The target is the biotin carboxyl carrier protein of bacterial acetyl-CoA carboxylase, or one domain of it. The site is a set of strands and connecting loops that presents methionine, valine and aromatic side chains alongside exposed backbone. The binder is a nanobody. Nothing here was tested experimentally: all structures and effects on binding are computed.

Target sequence: MGTFYAASAPDAAPFVQVGDHVKKGQTVCLMEAMKMMNEVQAPCDCVIEEILQEDGALVSFGEPLLRYREG

Starting nanobody: QVQLQESGGGLVQAGGSLRLSCAASGTVSNIQLAGWYRQAPGKEREFVAAINSGGSTNYADSVKGRFTISRDNAKNTVYLQMNSLKPEDTAVYYCAVLGTDIGEGVIAIYWGQGTQVTVSS

Predicted starting complex, target first:
Amino acid sequence: MGTFYAASAPDAAPFVQVGDHVKKGQTVCLMEAMKMMNEVQAPCDCVIEEILQEDGALVSFGEPLLRYREG
Amino acid sequence: QVQLQESGGGLVQAGGSLRLSCAASGTVSNIQLAGWYRQAPGKEREFVAAINSGGSTNYADSVKGRFTISRDNAKNTVYLQMNSLKPEDTAVYYCAVLGTDIGEGVIAIYWGQGTQVTVSS
């Protein structure tokens, strides 16, 4: 289990929205997992196609966080 | 199509050592967080160790000082060095990885199938 956060704080703007173009290394969400808080970074220059979890959601391992399209 | 392959488990006498490996095959890239969990018979799965992309580590108290997690980014592989093994370390050990399935364009936390570690007295 891990916890998905869409923003840096409860009342902050989300890191990304569907349709956003992001650069490699850009933070797209936070995951609290394995007893560590981790910034999740875009693997490439890409477009966010889906955000598959809600802010504060408990996520089972194997469940997708985000889908993207390279470009 | 992400597959994690654990290896290095086996039978060992108390006081011995084993090194577990977890290699991602296929499309996994950008491992941002990796770790190990274990599950003994009749018990819940418990956290063992984790390492992030910056090299920061965390260990369960029960293994601190005996186990060392490391990673080799060139090989896309995570290791758990287990020294001074005790019978209570007997469990199935699972690797978990926060990373990217490039073929599907999906970011997730992926799991392995597990490798058995048995420590005899």

Numbering is sequential along each chain and follows no antibody scheme. Every change is made in the nanobody, and each design is compared with the parent sequence, the best one so far.

Design 1 combines N58→E in CDR2 with I109→K in CDR3. N58 hydrogen-bonds to the backbone of target K35, while I109 lies against target M31 and F61 and pairs its backbone with target G62. The design is expected to be a weaker binder. E58 rests on target K35 and M36 without the hydrogen bond. K109 keeps its predecessor's contacts and bonds to the backbone of target M1 and V59, but a charge beside this nonpolar patch may be costly. Either change could be responsible.

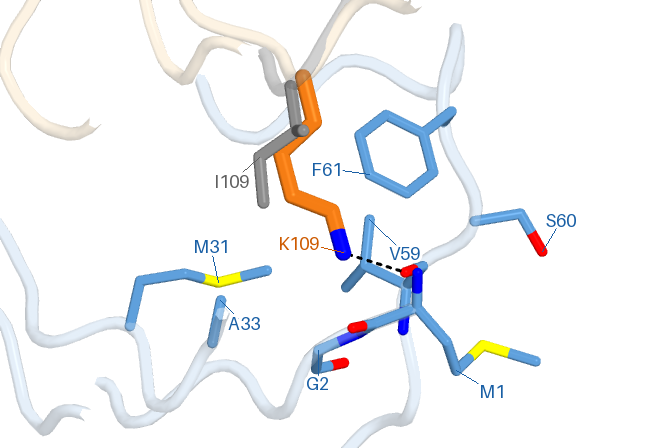
I109→K beside target M1, M31, V59 and F61, with the old side chain gray, the new one orange and target residues blue. In every panel, a dashed line is a polar contact in that particular model; the text follows the consensus of the predictions, so the two can differ.

Design 2 makes I102→V, at a CDR3 position that only grazes target Y68. Predicted binding is essentially unchanged. Valine is just as peripheral, so the lost methyl group probably contributes little.

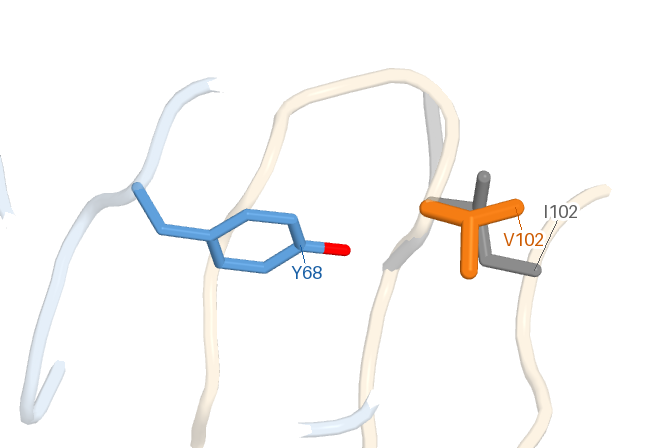
I102→V near target Y68.

Design 3 pairs A50→V with I109→N. A50, in CDR2, touches target M34, and I109 covers target M31 and F61. Together the changes are predicted to impair binding. N109 adds a backbone hydrogen bond with target E63 but leaves target M31. V50 extends to target M36, while nanobody L33 loses target A33 and M34. Poorer nonpolar coverage and crowding near position 50 are both plausible causes.

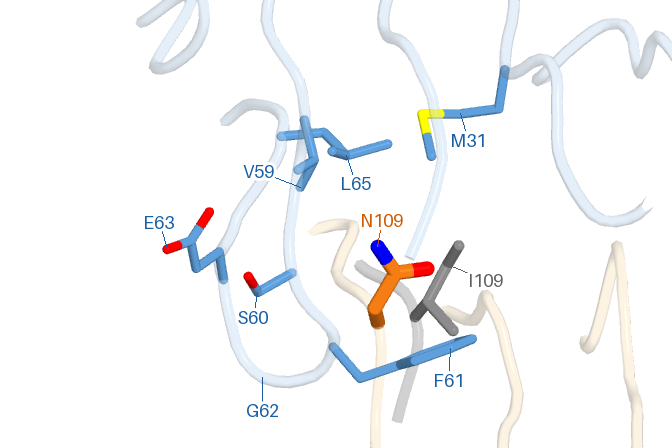
I109→N among target M31, F61, G62 and E63.

Design 4 carries L33→P and G35→D in CDR1, with L98→I in CDR3. L33 contacts target A33, M34 and N38, G35 brushes target M34, and L98 meets target M31 and V40. A weaker binder is expected. I98 keeps the same partners, but P33 retains only target N38, and D35 hardly reaches the target. Reduced packing and a carboxylate without a charged partner may both contribute.

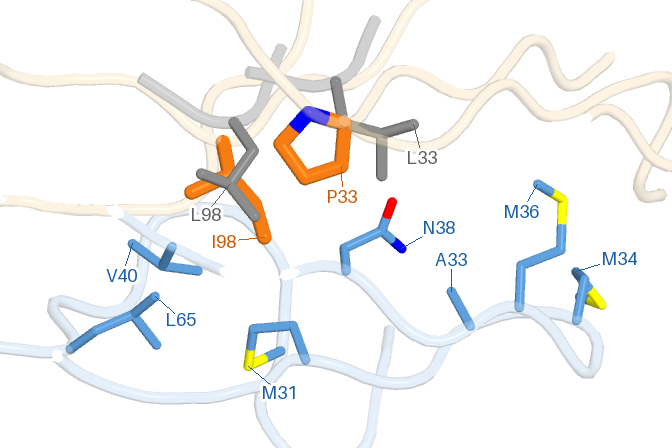
L98→I and L33→P with target M31, A33, M34, N38 and V40.

Design 5 introduces N52→S in CDR2, where asparagine rests against target M36. No appreciable effect on binding is predicted. Serine scarcely reaches the methionine, which suggests that this contact is dispensable.

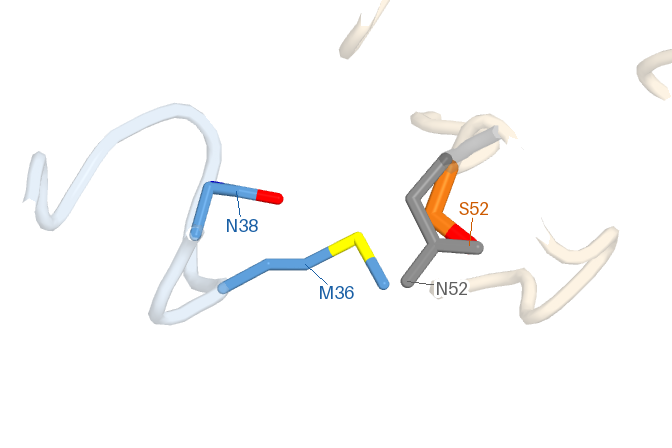
N52→S near target M36 and N38.

Design 6 joins L33→Y to the CDR3 changes T100→I and G105→T. L33 sits against target A33, M34 and N38, T100 touches target P43 and Y68, and G105 pairs with the backbone of target Y68. The set is predicted to impair binding severely. All the new residues keep these contacts, and Y33 adds target M31, but nanobody N30 loses target P43 and nanobody I107 loses target Y68. The added bulk may shift the loops, although the contacts do not explain so large a drop.

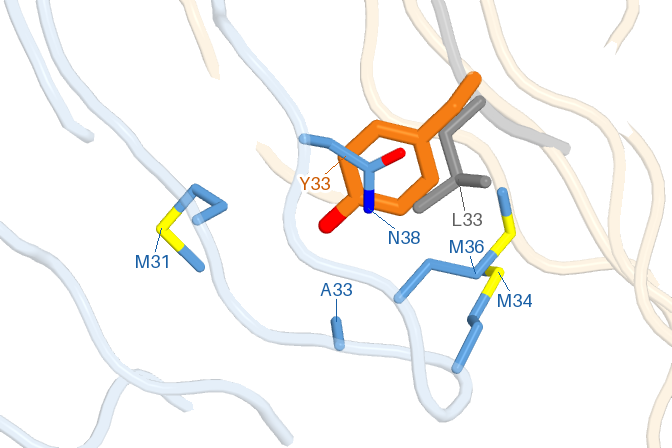
L33→Y beside target M31, A33, M34 and N38.

Design 7 makes Q32→D and A50→M. Q32, in CDR1, lies along target V40 and Q41 and hydrogen-bonds to the latter's backbone, while A50 touches target M34. This is expected to be a much weaker binder. D32 loses the hydrogen bond and most of the contact. M50 spreads across target A33, M34 and M36, and nanobody L33 and Y37 both lose target M34. Aspartate may be too short, and methionine may displace its neighbors.

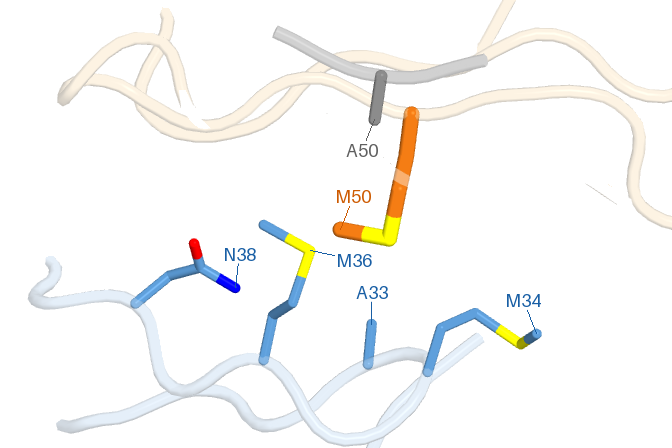
A50→M with target A33, M34 and M36.

Design 8 combines S56→F and N58→E in CDR2 with V106→K in CDR3. S56 skims target M36, N58 bonds to the backbone of target K35, and V106 contacts target P64 and R67. Binding is predicted to stay about level. F56 remains marginal, E58 lies against target K35 and M36, and K106 leaves target P64 and sits near the like charge of target R67. These positions may be exposed enough to accommodate such changes, or the effects may offset one another.

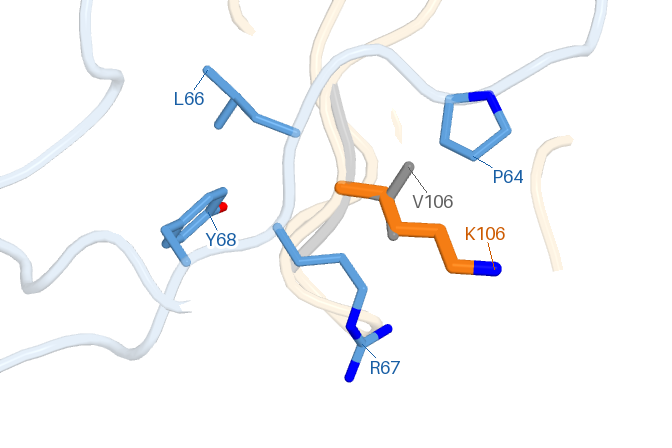
V106→K near target P64 and R67.

Design 9 changes adjacent CDR1 residues, Q32→K and L33→S. Q32 engages target V40 and Q41, and L33 covers target A33, M34 and N38. The result is expected to bind about as well as the parent sequence. K32 hydrogen-bonds to target Q41, while S33 touches target M34 and bonds to target N38. New polar contacts plausibly make up for the lost packing.

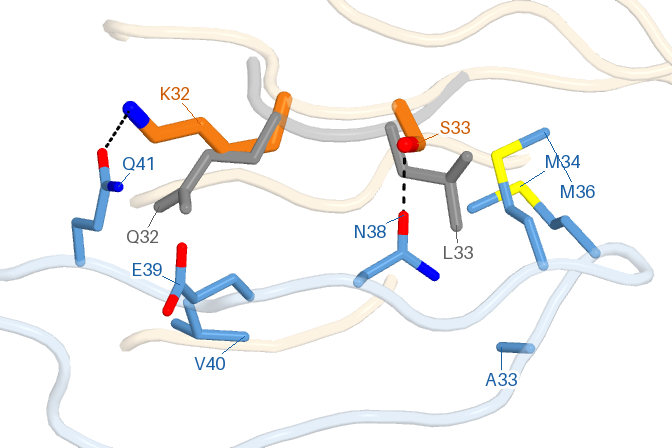
L33→S and Q32→K beside target M34, N38, V40 and Q41.

Design 10 comprises G35→S, N58→F and I109→V. G35 is at the fringe of target M34, N58 bonds to the backbone of target K35, and I109 spans target M31 and F61. A much weaker binder is predicted. S35 makes little contact, F58 trades the hydrogen bond for packing against target M34 and M36, and V109 falls short of target M31. Nanobody framework residues Y37 and F47 lose target M34 and K35, respectively, so the cost may be spread over several positions.

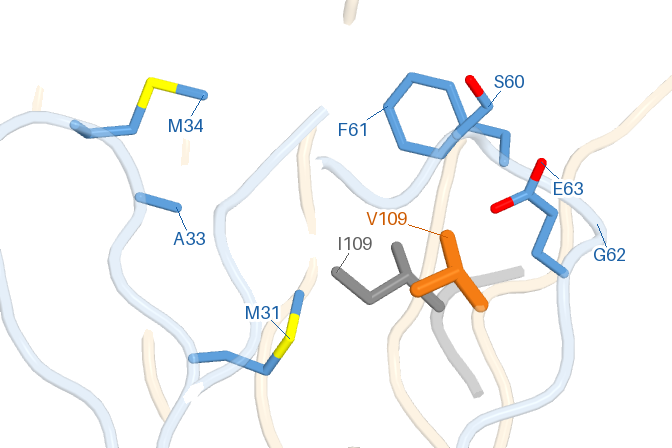
I109→V with target M31, F61 and G62.

Design 11 groups Q32→N, G35→W and I109→V. In the parent sequence, Q32 bonds to the backbone of target Q41, G35 grazes target M34, and I109 touches target M31 and F61. The combination is predicted to impair binding. N32 bonds instead to the backbone of target E39, and V109 again misses target M31. W35 reaches target M34 and F61, but nanobody L33 and Y37 lose that methionine, suggesting that the large ring takes over space already in use.

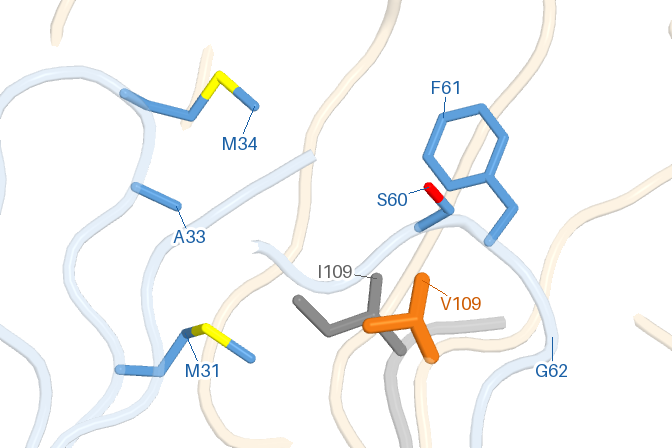
I109→V beside target M31, M34 and F61.

Design 12 makes I102→L and V106→L. I102 brushes target Y68, and V106 rests on target P64 and R67. Predicted binding hardly moves, and the starting nanobody remains the parent sequence. The leucines reproduce the old contacts, as is reasonable for similar nonpolar side chains. A new hydrogen bond from the backbone of nanobody E104 to target R67 brings no evident benefit.

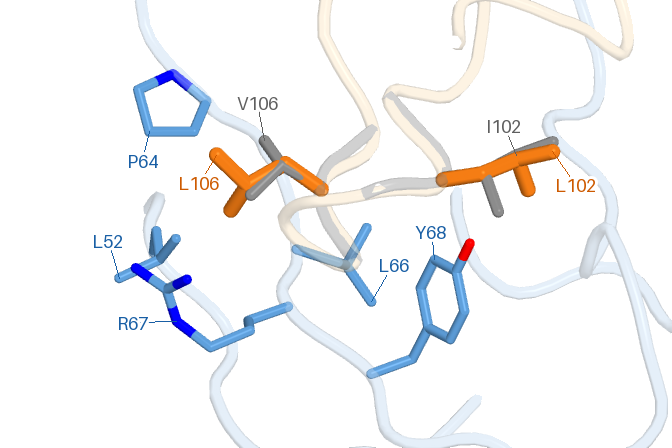
V106→L and I102→L near target P64, R67 and Y68.

Design 13 introduces I102→R and E104→R in CDR3, where the old residues only skim target Y68 and R67, respectively. It is expected to be a stronger binder and becomes the parent sequence. R102 lies against target P43 and forms a salt bridge with target E70, whereas R104 stays marginal. A long, positive side chain appears to reach a partner that isoleucine, valine and leucine cannot use, though this design alone does not separate the changes.

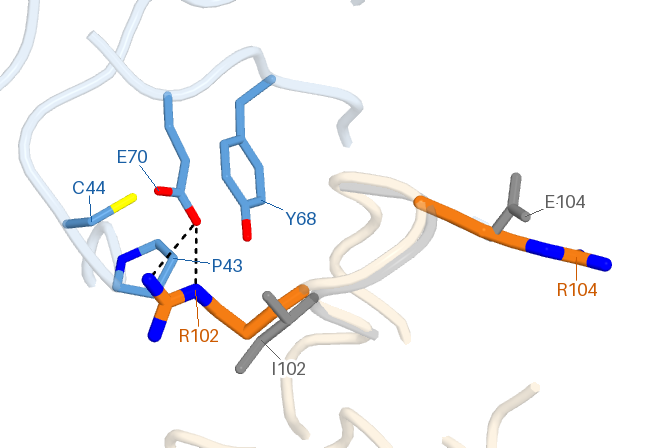
I102→R and E104→R with target P43, Y68 and E70.

Design 14 makes I109→M alone, replacing the isoleucine that contacts target M31 and F61. The change is predicted to improve binding and is carried forward. M109 keeps both partners and the backbone bond with target G62. Nearby packing shifts: nanobody A96 gains target M34 and nanobody I107 moves from target Y68 to L66, while nanobody Y37 and L98 lose target F61 and V40, respectively. A flexible, uncharged chain may fit this patch better than the branched or polar alternatives, but the contacts alone do not establish why.

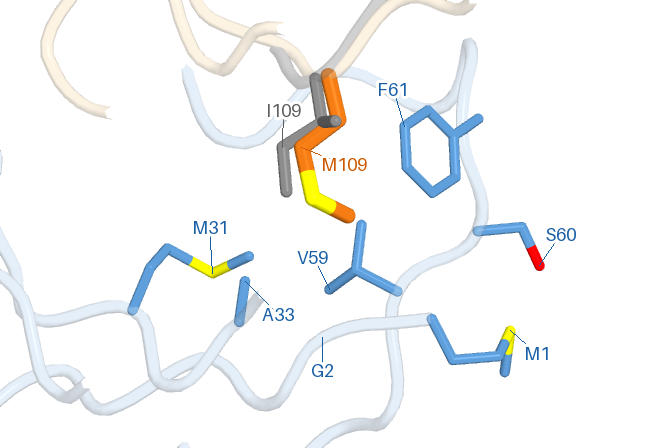
I109→M among target M1, M31, V59 and F61.

Design 15 applies R104→E, restoring glutamate where arginine scarcely meets target R67. The effect on binding is predicted to be neutral, and the parent sequence keeps R104. E104 hydrogen-bonds to target R67 through its own backbone. Since either charge serves at this position, the gain in design 13 most likely comes from I102→R.

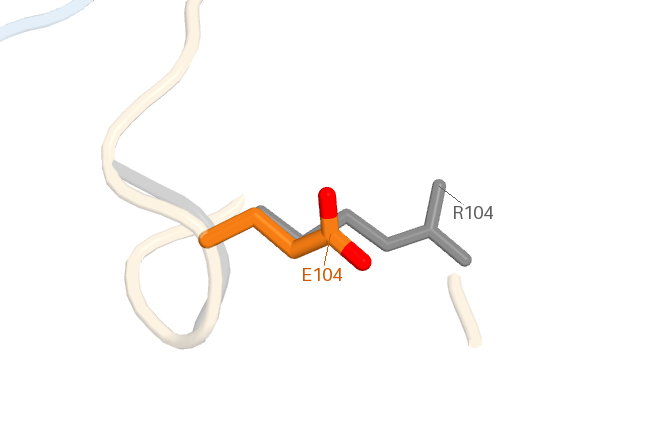
R104→E, with no target residue close enough to be drawn.

Design 16 combines S53→R in CDR2 with G99→A and T100→Y in CDR3. S53 and G99 have no stable contact with the target, and T100 touches target P43 and Y68. A stronger binder is expected, and all three changes enter the parent sequence. R53 lies against target Q41 and hydrogen-bonds to it. Y100 keeps the threonine's partners while adding packing and a hydrogen bond to the backbone at target Q41. A99 remains out of contact. Fuller engagement of that glutamine is the likely reason, although the share of each change is unresolved.

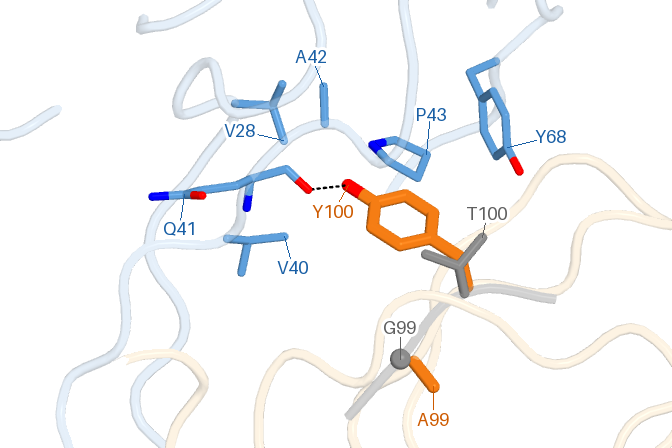
T100→Y and G99→A beside target Q41, P43 and Y68.

Design 17 carries G35→L, A50→V and L98→R. In the parent sequence, G35 and A50 lightly touch target M34, A50 also brushes target M36, and L98 rests on target M31. These changes are predicted to impair binding greatly. No reliable arrangement of the complex emerges, so new contacts cannot be assigned. Added bulk and a charge facing the target's methionines may prevent the surfaces from fitting together.

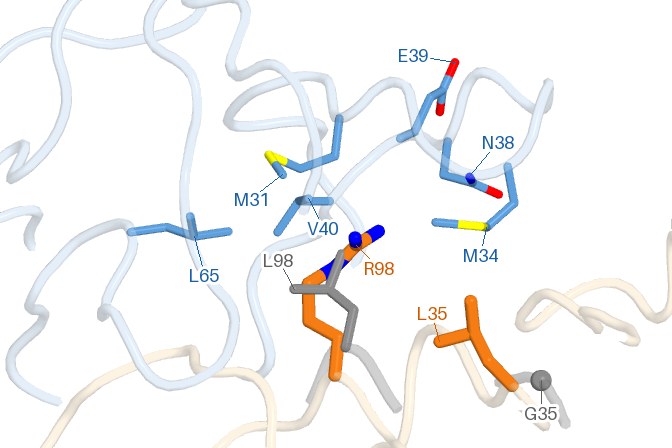
L98→R and G35→L with target M31, M34, N38 and V40.

Design 18 makes A96→P and Y100→M in CDR3. A96 contacts target M34 and F61, while Y100 covers target Q41, P43 and Y68 and bonds to the glutamine's backbone. The design is expected to be a far weaker binder. P96 keeps the alanine's partners, and M100 retains target P43 and Y68 but loses target Q41. The missing tyrosine hydroxyl may matter, and so may proline's restriction of the backbone at the base of the loop.

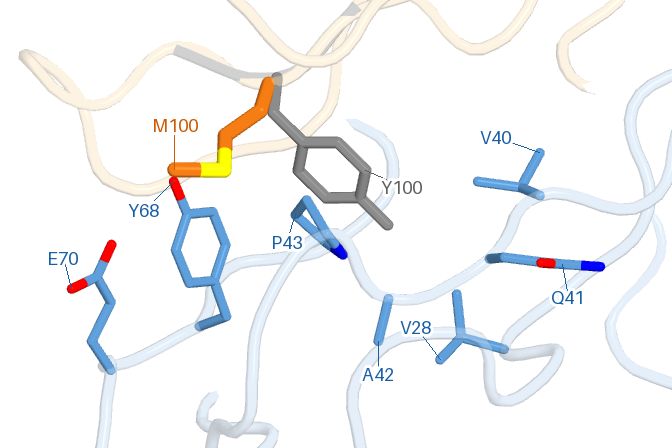
Y100→M near target Q41, P43 and Y68.

Design 19 introduces Q32→S, where glutamine touches target V40 and hydrogen-bonds to the backbone of target Q41. This change is predicted to impair binding. Serine hardly reaches either residue, and nanobody R53 no longer packs against target Q41. Reach probably matters here: aspartate and asparagine also fail to bond to that glutamine, whereas the longer lysine does bond to it.

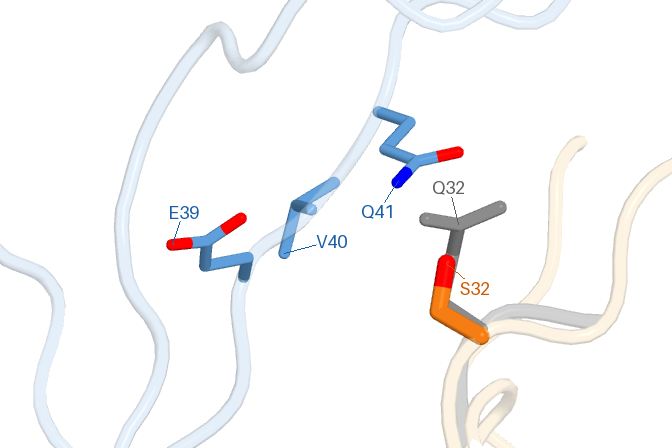
Q32→S beside target E39, V40 and Q41.

The best sequence overall is design 16, which differs from the start by S53→R, G99→A, T100→Y, I102→R, E104→R and I109→M. It is expected to be a much stronger binder than the starting nanobody, and its interface is predicted with confidence.

Final nanobody: QVQLQESGGGLVQAGGSLRLSCAASGTVSNIQLAGWYRQAPGKEREFVAAINRGGSTNYADSVKGRFTISRDNAKNTVYLQMNSLKPEDTAVYYCAVLAYDRGRGVIAMYWGQGTQVTVSS

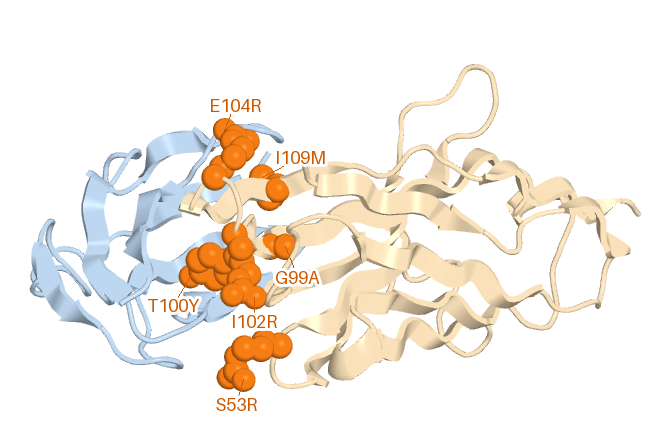
The whole final complex, with the target pale blue, the nanobody pale orange and side chains that differ from the start as orange spheres.

The predictions favor a binder that covers the nonpolar patch of target M31, M34 and F61 without crowding it. Methionine is preferred at nanobody position 109, supported by nanobody L33, A96 and L98 and the framework aromatics Y37, F47 and W111. The CDR3 backbone also carries the interface, with nanobody G105 bonding to target Y68, nanobody I107 to target L65 and L66, and nanobody M109 to target G62.

Around that patch, the predictions favor side chains long enough to reach polar partners. In the nanobody, these are arginine at 102 for target E70, glutamine at 32 for the backbone of target Q41, and tyrosine at 100 with arginine at 53, introduced together, for the same glutamine. Nanobody positions 52, 56, 104 and 106 appear to tolerate the alternatives tried.

The clearest thing to avoid is a short side chain at nanobody position 32. The predictions also disfavor designs that enlarge nanobody G35 or A50, put lysine, asparagine or valine at 109, place arginine at 98, or introduce proline at 33 or 96 or tyrosine at 33, although each of these occurs only alongside other changes. Extra contact from a bulkier residue offers no assurance of better predicted binding when its neighbors lose their own hold on the target.